The target is a prophage protein, and the binder is a nanobody (VHH).

Target sequence: MEKKVIIGGKEVRLVSSGATPIFYKNAFKADFFEDFGEIMEIADTASKAKKGQEMKALLPMFKSGQIAKLYNFMWVYAKNADQSIKPLDEWIESFDEFPLFDFLQELMDLMMSSITTKKG

Starting nanobody: EVQLVESGGGVVQPGGSLRLSCAASGFFLVFYNMYWYRQAAGIERELIARIRFTGNLEYVDSVKGRFTISRDNSENTMYLQMNSLRAEDTGLYYCAKRTHRYGEGSYGIWGQGTLVTVSS

The predicted pose of the binder on its target:
Amino acid sequence: MEKKVIIGGKEVRLVSSGATPIFYKNAFKADFFEDFGEIMEIADTASKAKKGQEMKALLPMFKSGQIAKLYNFMWVYAKNADQSIKPLDEWIESFDEFPLFDFLQELMDLMMSSITTKKG
Amino acid sequence: EVQLVESGGGVVQPGGSLRLSCAASGFFLVFYNMYWYRQAAGIERELIARIRFTGNLEYVDSVKGRFTISRDNSENTMYLQMNSLRAEDTGLYYCAKRTHRYGEGSYGIWGQGTLVTVSS
């Protein structure tokens, strides 16, 4: 699966593959499925919030390391698309803004495609 | 329904301190570069401090070492700690969010401002 998003005025290609969980572990020394589960809890919290209170429900999660994991996922899919991008900490600093929730659905689609075979 | 609300302004003597707050609603401030501006009477707004979404800080020379920008992402609030205040720091203080948009440059979203008066 491939997605294109605009981040801080820059076009970023994001690509998933069946090998993404292994690549993630090698890059971050962390389990892809475990971190995936934490990101799914963010999505579940947002979906269960009363209409108009989604932000209030999500703000406490910024006290944990969950934002860092969202950046990990974004970087892995960007690295899959372009092997020349810099390590995460340098890559993130190249942007003027990184509105993760504006492209959270694209990220979720890529994450789901990384744990399932292509339709069939 | 994006809003920024500044507070914490007041009257202080030279050498005094104030802490300004910028409460954000309608967006997650953690994902954006956030800015403090000030406006003295008869002068254009001037940038004084920036916090990047990554946490990196930048100050103009006139406030370096006296002002400290910070944020609490779980409260969706940015702060400006102002120490060693001078008469020339008098003005209306605004926080701002800028968003880069492809082909159109950045857009500014502003609060109403909070007045700081340093009486000499």
């Amino acid at each position: 699966m491939e997605k294109k998003v605009i981040i801080g005025g820059k076009e970023v290609r994001l690509v998933s593959s069946g090998a993404t969980p292994i690549f993630y572990k090698n890059a971050f020394k962390a389990d892809f499925f475990e971190d995936f589960g934490e990101i799914m809890e963010i999505a579940d919290t947002a979906s269960k919030a009363k209409k108009g209170q989604e932000m209030k429900a999500l703000l406490p999660m910024f006290k944990s390391g969950q934002i860092a994991k969202l950046y990990n996922f974004m970087w892995v899919y960007a690295k899959n698309a372009d092997q020349s991008i810099k390590p995460l900490d340098e890559w993130i600093e190249s942007f003027d803004e990184f509105p993760l929730f504006d492209f959270l659905q694209e990220l979720m689609d890529l994450m789901m495609s990384s744990i399932t075979t292509k339709k069939g | 329904e994006v809003q920024l609300v500044e507070s914490g302004g007041g009257v202080v003597q030279p050498g005094g301190s104030l802490r300004l707050s910028c409460a954000a609603s309608g967006f997650f401030l953690v994902f954006y570069n956030m800015y403090w501006y000030r406006q003295a009477a008869g002068i254009e707004r001037e940038l004084i401090a920036r916090i990047r979404f990554t946490g990196n800080l930048e100050y103009v020379d006139s406030v370096k070492g006296r002002f400290t920008i910070s944020r609490d992402n779980s409260e969706n609030t940015m702060y400006l700690q102002m120490n060693s205040l001078r008469a020339e720091d008098t003005g209306l203080y605004y926080c701002a969010k800028r968003t880069h948009r492809y082909g159109e440059g950045s857009y500014g979203i502003w609060g109403q401002g909070t007045l700081v008066t340093v009486s000499s």

Residues are numbered sequentially along each chain, not by an antibody scheme. The target's site combines a hydrophobic surface (Met55, Leu58, Leu59, Phe62, Ile67 and Phe98 through Phe101) with an acidic stretch (Glu93, Asp96, Glu97) and a loop containing Gly8 and Gly9. All structures and binding effects described here were computed, not measured. Each design was compared with the working design, the best one up to that point.

## Design 1: F31M

The F31M variant's predicted engagement with the target faded sharply. In CDR1, Phe31 had rested against target Phe62 and Phe98 through Phe101, pairing its backbone with that of Phe98. With methionine, the complex could not be modelled reliably. A flexible chain may be a poor substitute for the broad, rigid ring.

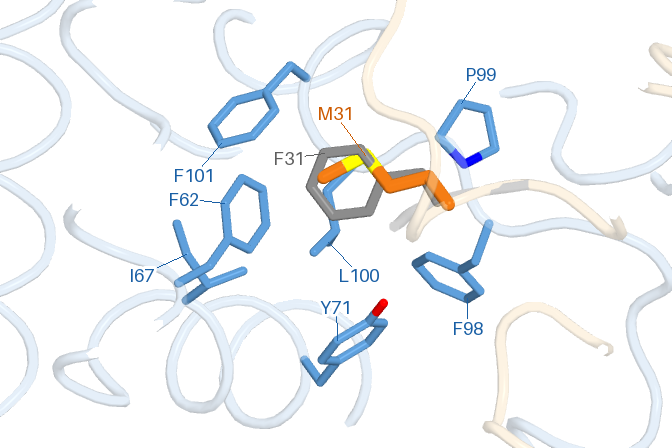
F31M beside target Phe62 and Phe98 through Phe101, with the old side chain gray, the new one orange and target residues blue. Here and below, any dashes link polar atoms that lie close in one sampled model; some don't hold up in repeat predictions, and the text doesn't count them.

## Design 2: N56R

With N56R, the modelled association improved greatly, and this became the working design. Asn56 in CDR2 had hydrogen-bonded to target Glu93, whereas arginine only grazed it. The contacts do not explain the gain, although a positive charge plausibly suits this acidic region.

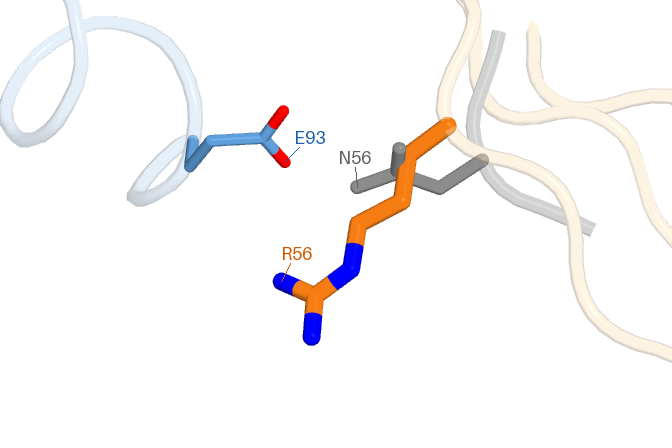
N56R near target Glu93.

## Design 3: R56Y

Grafting R56Y onto the working design greatly loosened its predicted grip. Arg56 had sat at the edge of target Glu93, and the tyrosine variant had no dependable bound structure. Lost charge or an awkward ring could be responsible. Arginine stayed.

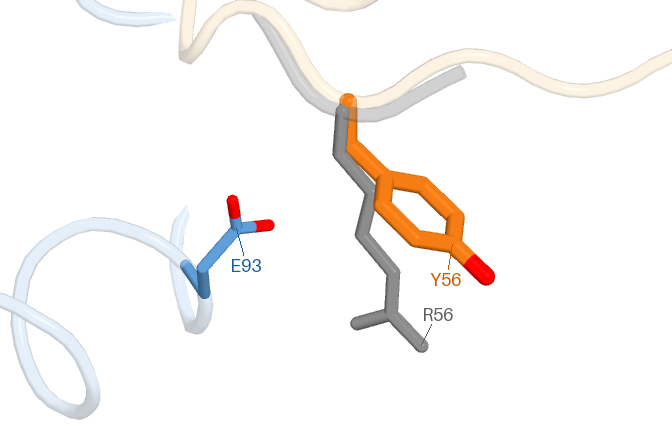
R56Y beside target Glu93.

## Design 4: Y32Q

For Y32Q, the computed binding outlook was strongly negative. Tyr32 in CDR1 had lain against target Glu97. Glutamine kept that contact and added a hydrogen bond, while binder Asn33 gained contact with target Asp96. However, binder Thr99 lost its own bond to Glu97, suggesting that one hydrogen bond was merely traded for another at the cost of an aromatic surface.

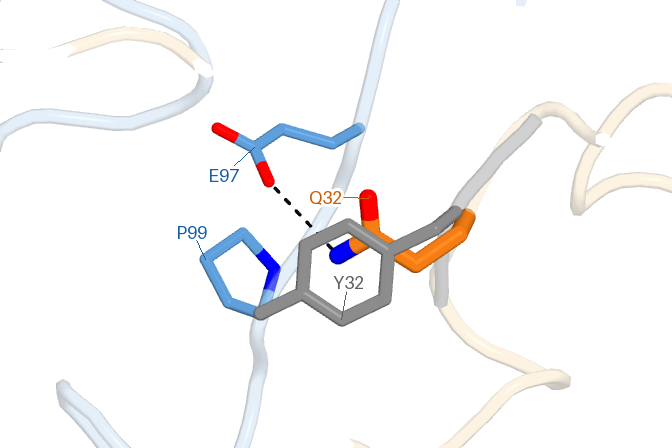
Y32Q with target Glu97 and Pro99.

## Design 5: F28A

The F28A variant's engagement was predicted to weaken. Phe28 in CDR1 had spanned target Met55, Leu58, Leu59, Phe62 and Phe101. Alanine reached only Met55, presumably leaving much of this hydrophobic patch uncovered.

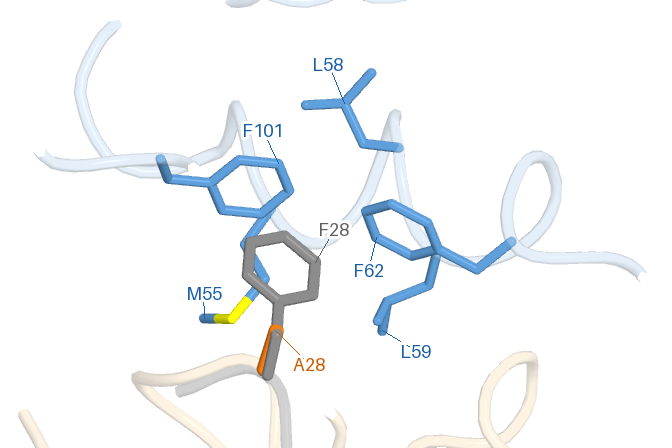
F28A against target Met55, Leu58, Leu59, Phe62 and Phe101.

## Design 6: F31L

With F31L, the modelled association deteriorated severely. Binder Phe31 had nestled against target Ile67 and Phe98 through Phe101, and no trustworthy pose emerged for leucine. Together with the methionine result, this suggests that hydrophobicity alone is insufficient here.

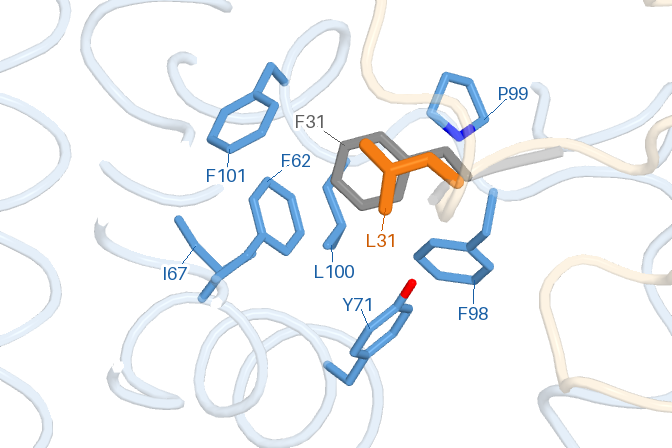
F31L near target Ile67 and Phe98 through Phe101.

## Design 7: R52L/Y102F

Adding R52L/Y102F left the predicted grip much weaker. Arg52 in CDR2 had formed a salt bridge with target Glu93 and hydrogen bonds to the backbone of Glu93 and Phe95. Tyr102 in CDR3 had touched target Ile6 and Gly9. Neither replacement held a lasting contact, and binder Thr54 lost its bond to Glu93. Leucine cannot supply arginine's polar interactions, but the two mutations' effects could not be separated.

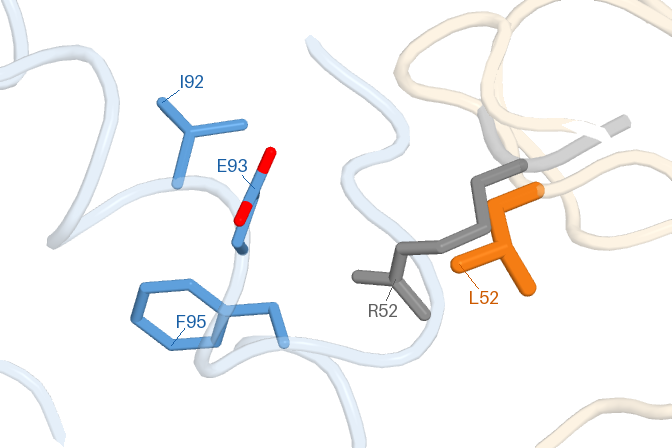
R52L with target Ile92, Glu93 and Phe95.

## Design 8: F31L/N33D

The predicted binding outlook for F31L/N33D was far poorer. Binder Leu31 kept target Pro99, Leu100 and Phe101 but lost Ile67 and Phe98, including the backbone bond. Nearby in CDR1, Asn33 had bonded to the backbone of target Asp96, which aspartate scarcely reached. Charge repulsion may have contributed, although F31L alone had already been very costly.

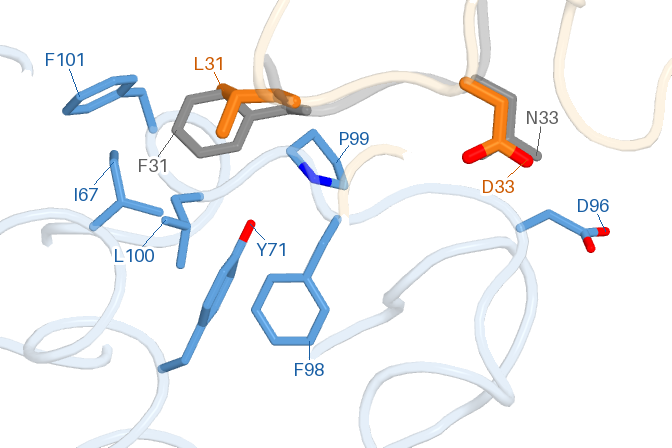
F31L/N33D beside target Ile67, Asp96 and Phe98 through Phe101.

## Design 9: T54S

The T54S variant's computed engagement declined. In CDR2, serine preserved the hydrogen bond from Thr54 to target Glu93 but lost the packing against Ile92 and Glu93, so threonine's methyl group probably mattered. Elsewhere, target Glu97 gained contact with binder His100 and lost its bond to binder Thr99.

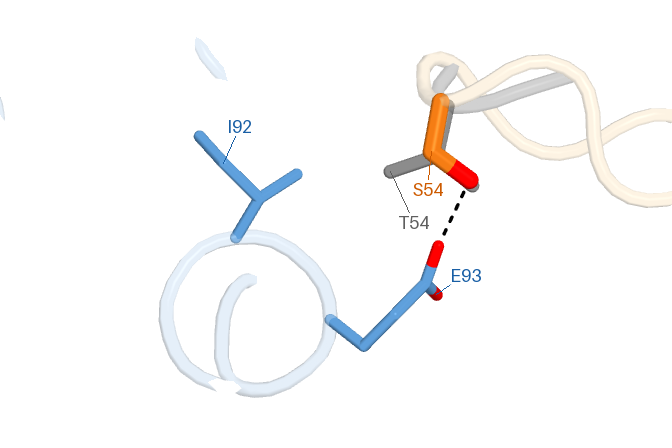
T54S beside target Ile92 and Glu93.

## Design 10: F53L

With F53L, the association was predicted to improve, and the mutation joined N56R in the working design. Phe53 in CDR2 had contacted target Tyr71, Ile92 and Phe95 through Phe98. Leucine kept only Ile92, Phe95 and Glu97.

Binder Asn33 now packed against target Asp96, exchanging its earlier hydrogen bond for one between the two backbones. Binder Arg52 lost its salt bridge to target Glu93 and its bond to Phe95. The smaller side chain may have let neighbouring loops settle more comfortably, which shows why fewer contacts need not mean a poorer design.

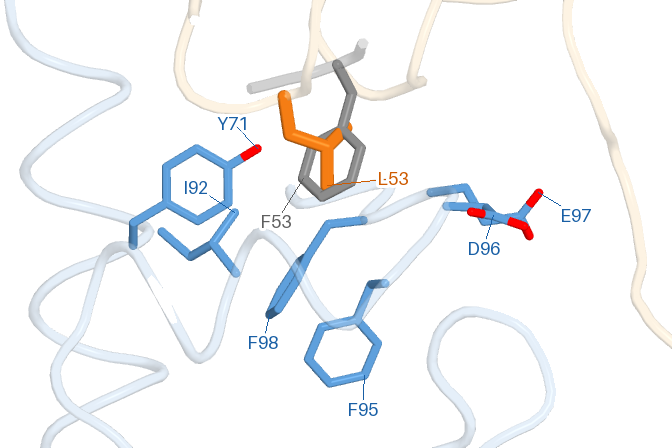
F53L among target Tyr71, Ile92 and Phe95 through Phe98.

## Design 11: F28P

Introducing F28P loosened the modelled grip. Proline retained target Met55 and Phe101 but lost Leu58, Leu59 and Phe62. Like alanine, it appeared too small to span the patch, and a new contact between binder Tyr102 and target Ile6 did not compensate.

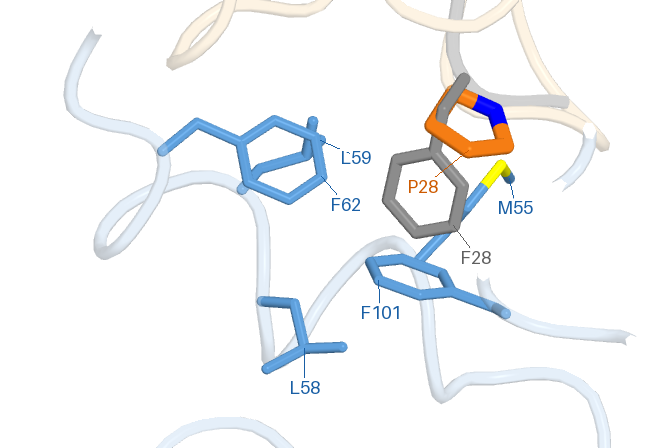
F28P facing target Met55, Leu58, Leu59, Phe62 and Phe101.

## Design 12: R98H

For R98H, the computed binding outlook was roughly neutral. Arg98 in CDR3 had only brushed target Asp96 and Glu97, and histidine brushed Glu97 alone, so there was probably little to lose. Binder His100 gained a backbone bond to target Glu97, and binder Tyr102 met target Ile6, without a clear net benefit. The working design kept arginine.

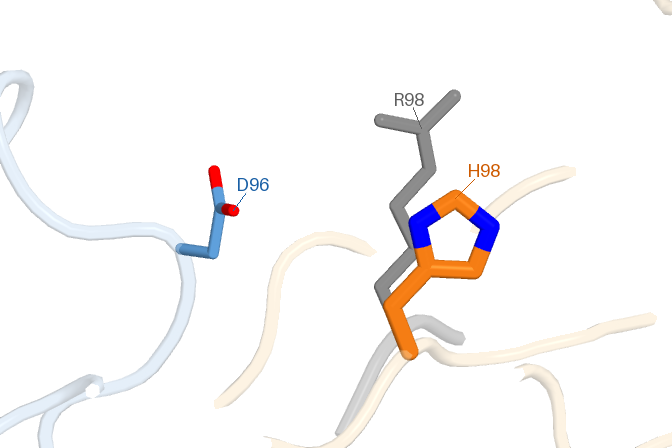
R98H near target Asp96.

## Design 13: F28I/L53Y

The F28I/L53Y variant's predicted engagement fell steeply, and its placement on the target was uncertain. Binder Phe28 had covered the patch around target Leu58, while binder Leu53 had met target Ile92, Phe95 and Glu97. Reduced coverage at 28 and crowding at 53 are both plausible causes, but neither mutation was tested alone.

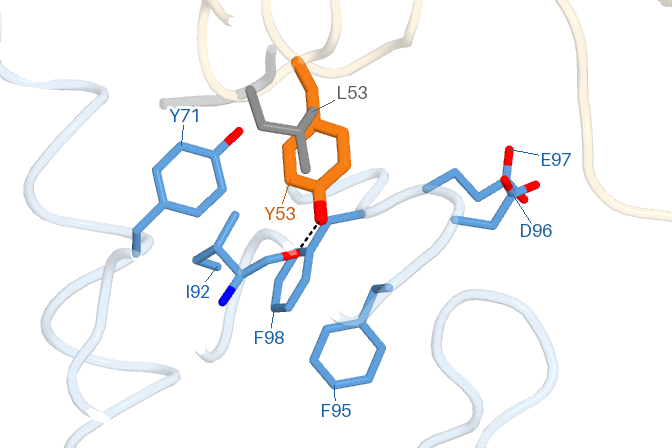
L53Y with target Tyr71, Ile92 and Phe95 through Phe98.

## Design 14: F27W/G108L

With F27W/G108L, the modelled association improved, and both mutations were carried forward. Position 27 in CDR1 only skimmed target Met55 before and after, and position 108 in CDR3 had no persistent target contact in either form.

Elsewhere, binder Arg98 gained packing against target Asp96, and binder Thr99 and the His100 backbone gained hydrogen bonds to target Glu97. Binder Arg52 lost its bond to the target's Glu93 backbone. The benefit may have come indirectly, through the positioning of CDR3, and cannot be assigned to either mutation.

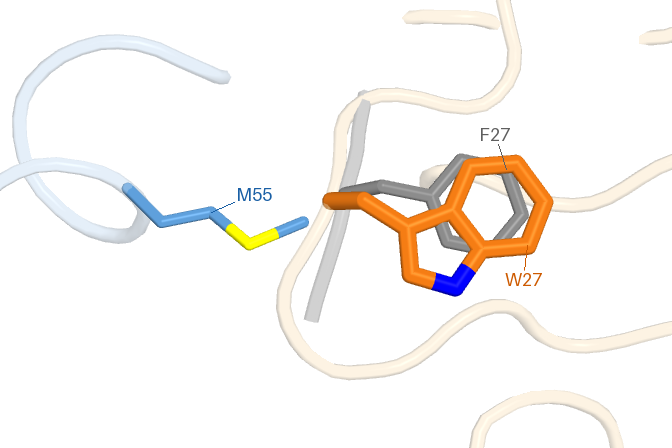
F27W beside target Met55.

## Design 15: W27F/H100G

Grafting W27F/H100G onto the working design greatly weakened its expected grip. His100 in CDR3 had packed against target Gly8, Gly9 and Asp96 and hydrogen-bonded with Gly8 and Glu97. Glycine kept only a faint contact with Glu97, while binder position 27 remained marginal to target Met55. The contacts point to H100G, though the reversion may have contributed.

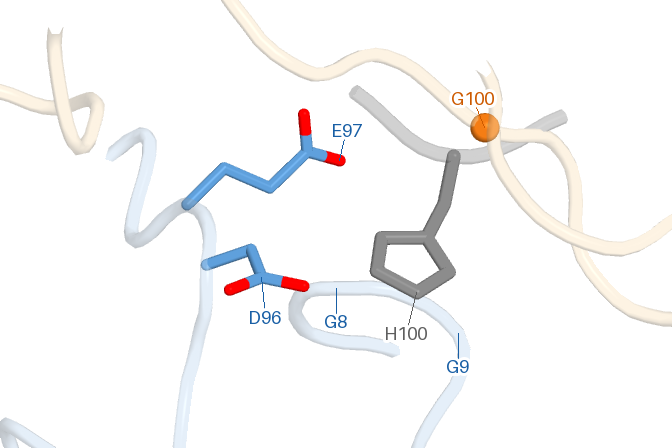
H100G with target Gly8, Gly9, Asp96 and Glu97.

## Design 16: F31L/T99S

The predicted binding outlook for F31L/T99S was strongly negative. Binder Leu31 kept the backbone bond to target Phe98 but lost packing against Phe62, Ile67 and Phe98. In CDR3, Ser99 lacked threonine's hydrogen bond to target Glu97. The result matched the earlier F31L designs, leaving the cost of T99S itself unknown.

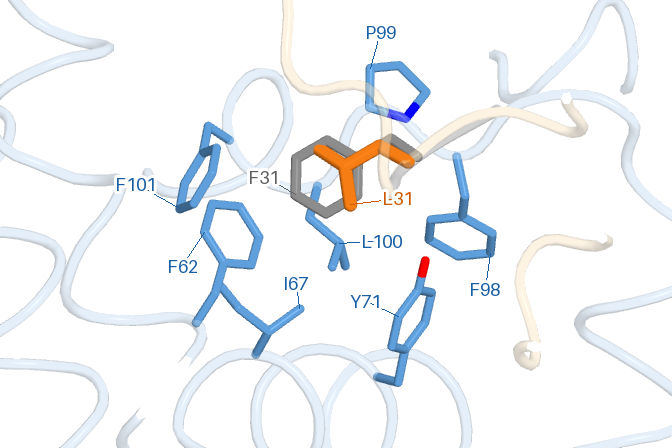
F31L among target Phe62, Ile67 and Phe98 through Phe101.

## Design 17: H100S

The H100S variant's computed engagement remained about steady. Serine gave up target Gly9 and the hydrogen bond to Gly8, but it still touched Gly8, kept the backbone bond to Glu97 and added a bond to Asp96. Binder Tyr102 took over the Gly9 contact. A small polar residue thus seemed adequate, although histidine stayed in the working design.

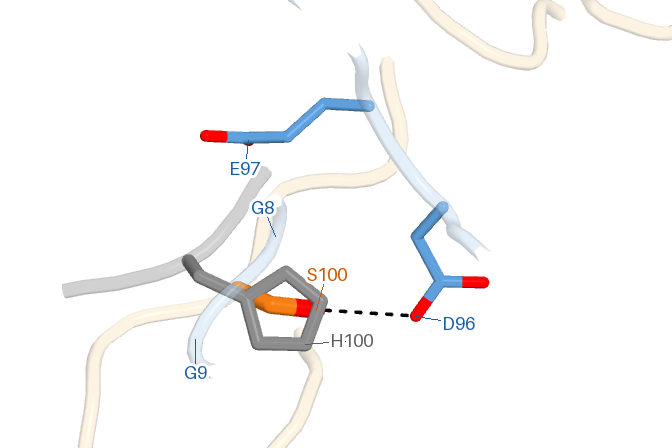
H100S beside target Gly8, Gly9, Asp96 and Glu97.

## Design 18: F28H

With F28H, the predicted association deteriorated sharply. Histidine kept target Met55 and Phe101 but lost Leu58, Leu59 and Phe62. Framework Asn76 also left target Leu59, and binder His100 lost its backbone bond to target Glu97. A polar ring probably suits this oily patch poorly.

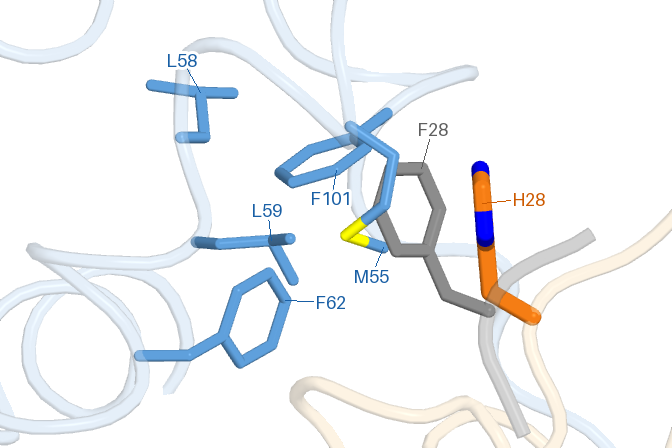
F28H against target Met55, Leu58, Leu59, Phe62 and Phe101.

## Design 19: F28L/T54Y

Adding F28L/T54Y greatly loosened the computed grip and yielded no reliable complex. The mutations removed the ring covering the target's Leu58 patch and put a bulky residue where binder Thr54 had fitted against target Ile92 and Glu93. Either change could account for the loss.

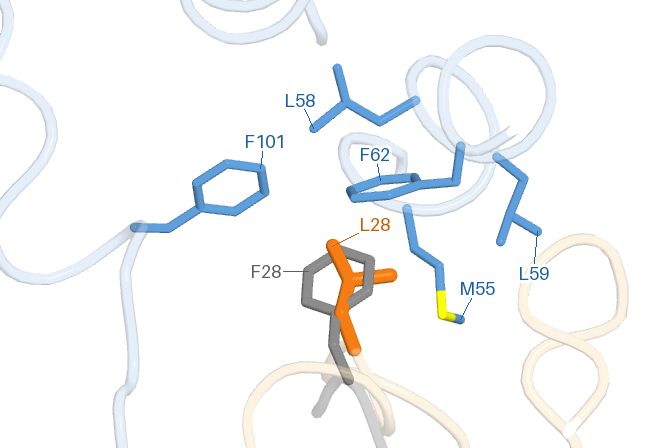
F28L near target Met55, Leu58, Leu59, Phe62 and Phe101.

## The resulting nanobody

The best overall was Design 14, carrying F27W/F53L/N56R/G108L. It had a confidently modelled interface and was predicted to bind far better than the starting nanobody.

Final sequence: EVQLVESGGGVVQPGGSLRLSCAASGWFLVFYNMYWYRQAAGIERELIARIRLTGRLEYVDSVKGRFTISRDNSENTMYLQMNSLRAEDTGLYYCAKRTHRYGEGSYLIWGQGTLVTVSS

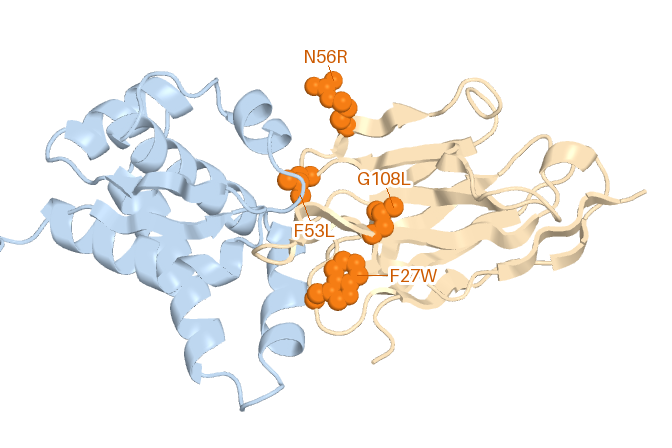
The final complex, with the target pale blue, the binder pale orange and side chains that differ from the start as orange spheres.

## What this target wants from a binder

Against the target's hydrophobic surface, the predictions favor phenylalanine at binder positions 28 and 31. Every design that replaced either fared worse, even when the substitute was hydrophobic.

Around target Ile92 and Glu93, they favor leucine over phenylalanine at binder position 53, threonine at 54 for both packing and hydrogen bonding, and arginine at 56, which formed a salt bridge with Glu93 in the final model. Along target Asp96 and Glu97, they favor binder Tyr32 and a polar residue, histidine or serine, at 100. Binder position 98 accepted arginine or histidine when tested.

Support for keeping binder Asn33, Arg52 and Thr99 is less direct, since each changed only alongside another mutation. Likewise, Trp27 and Leu108 are favored as a pair, despite making little direct contact. The clearest changes to avoid are smaller or polar residues at 28, aliphatic chains at 31, glutamine at 32, serine at 54 and tyrosine at 56.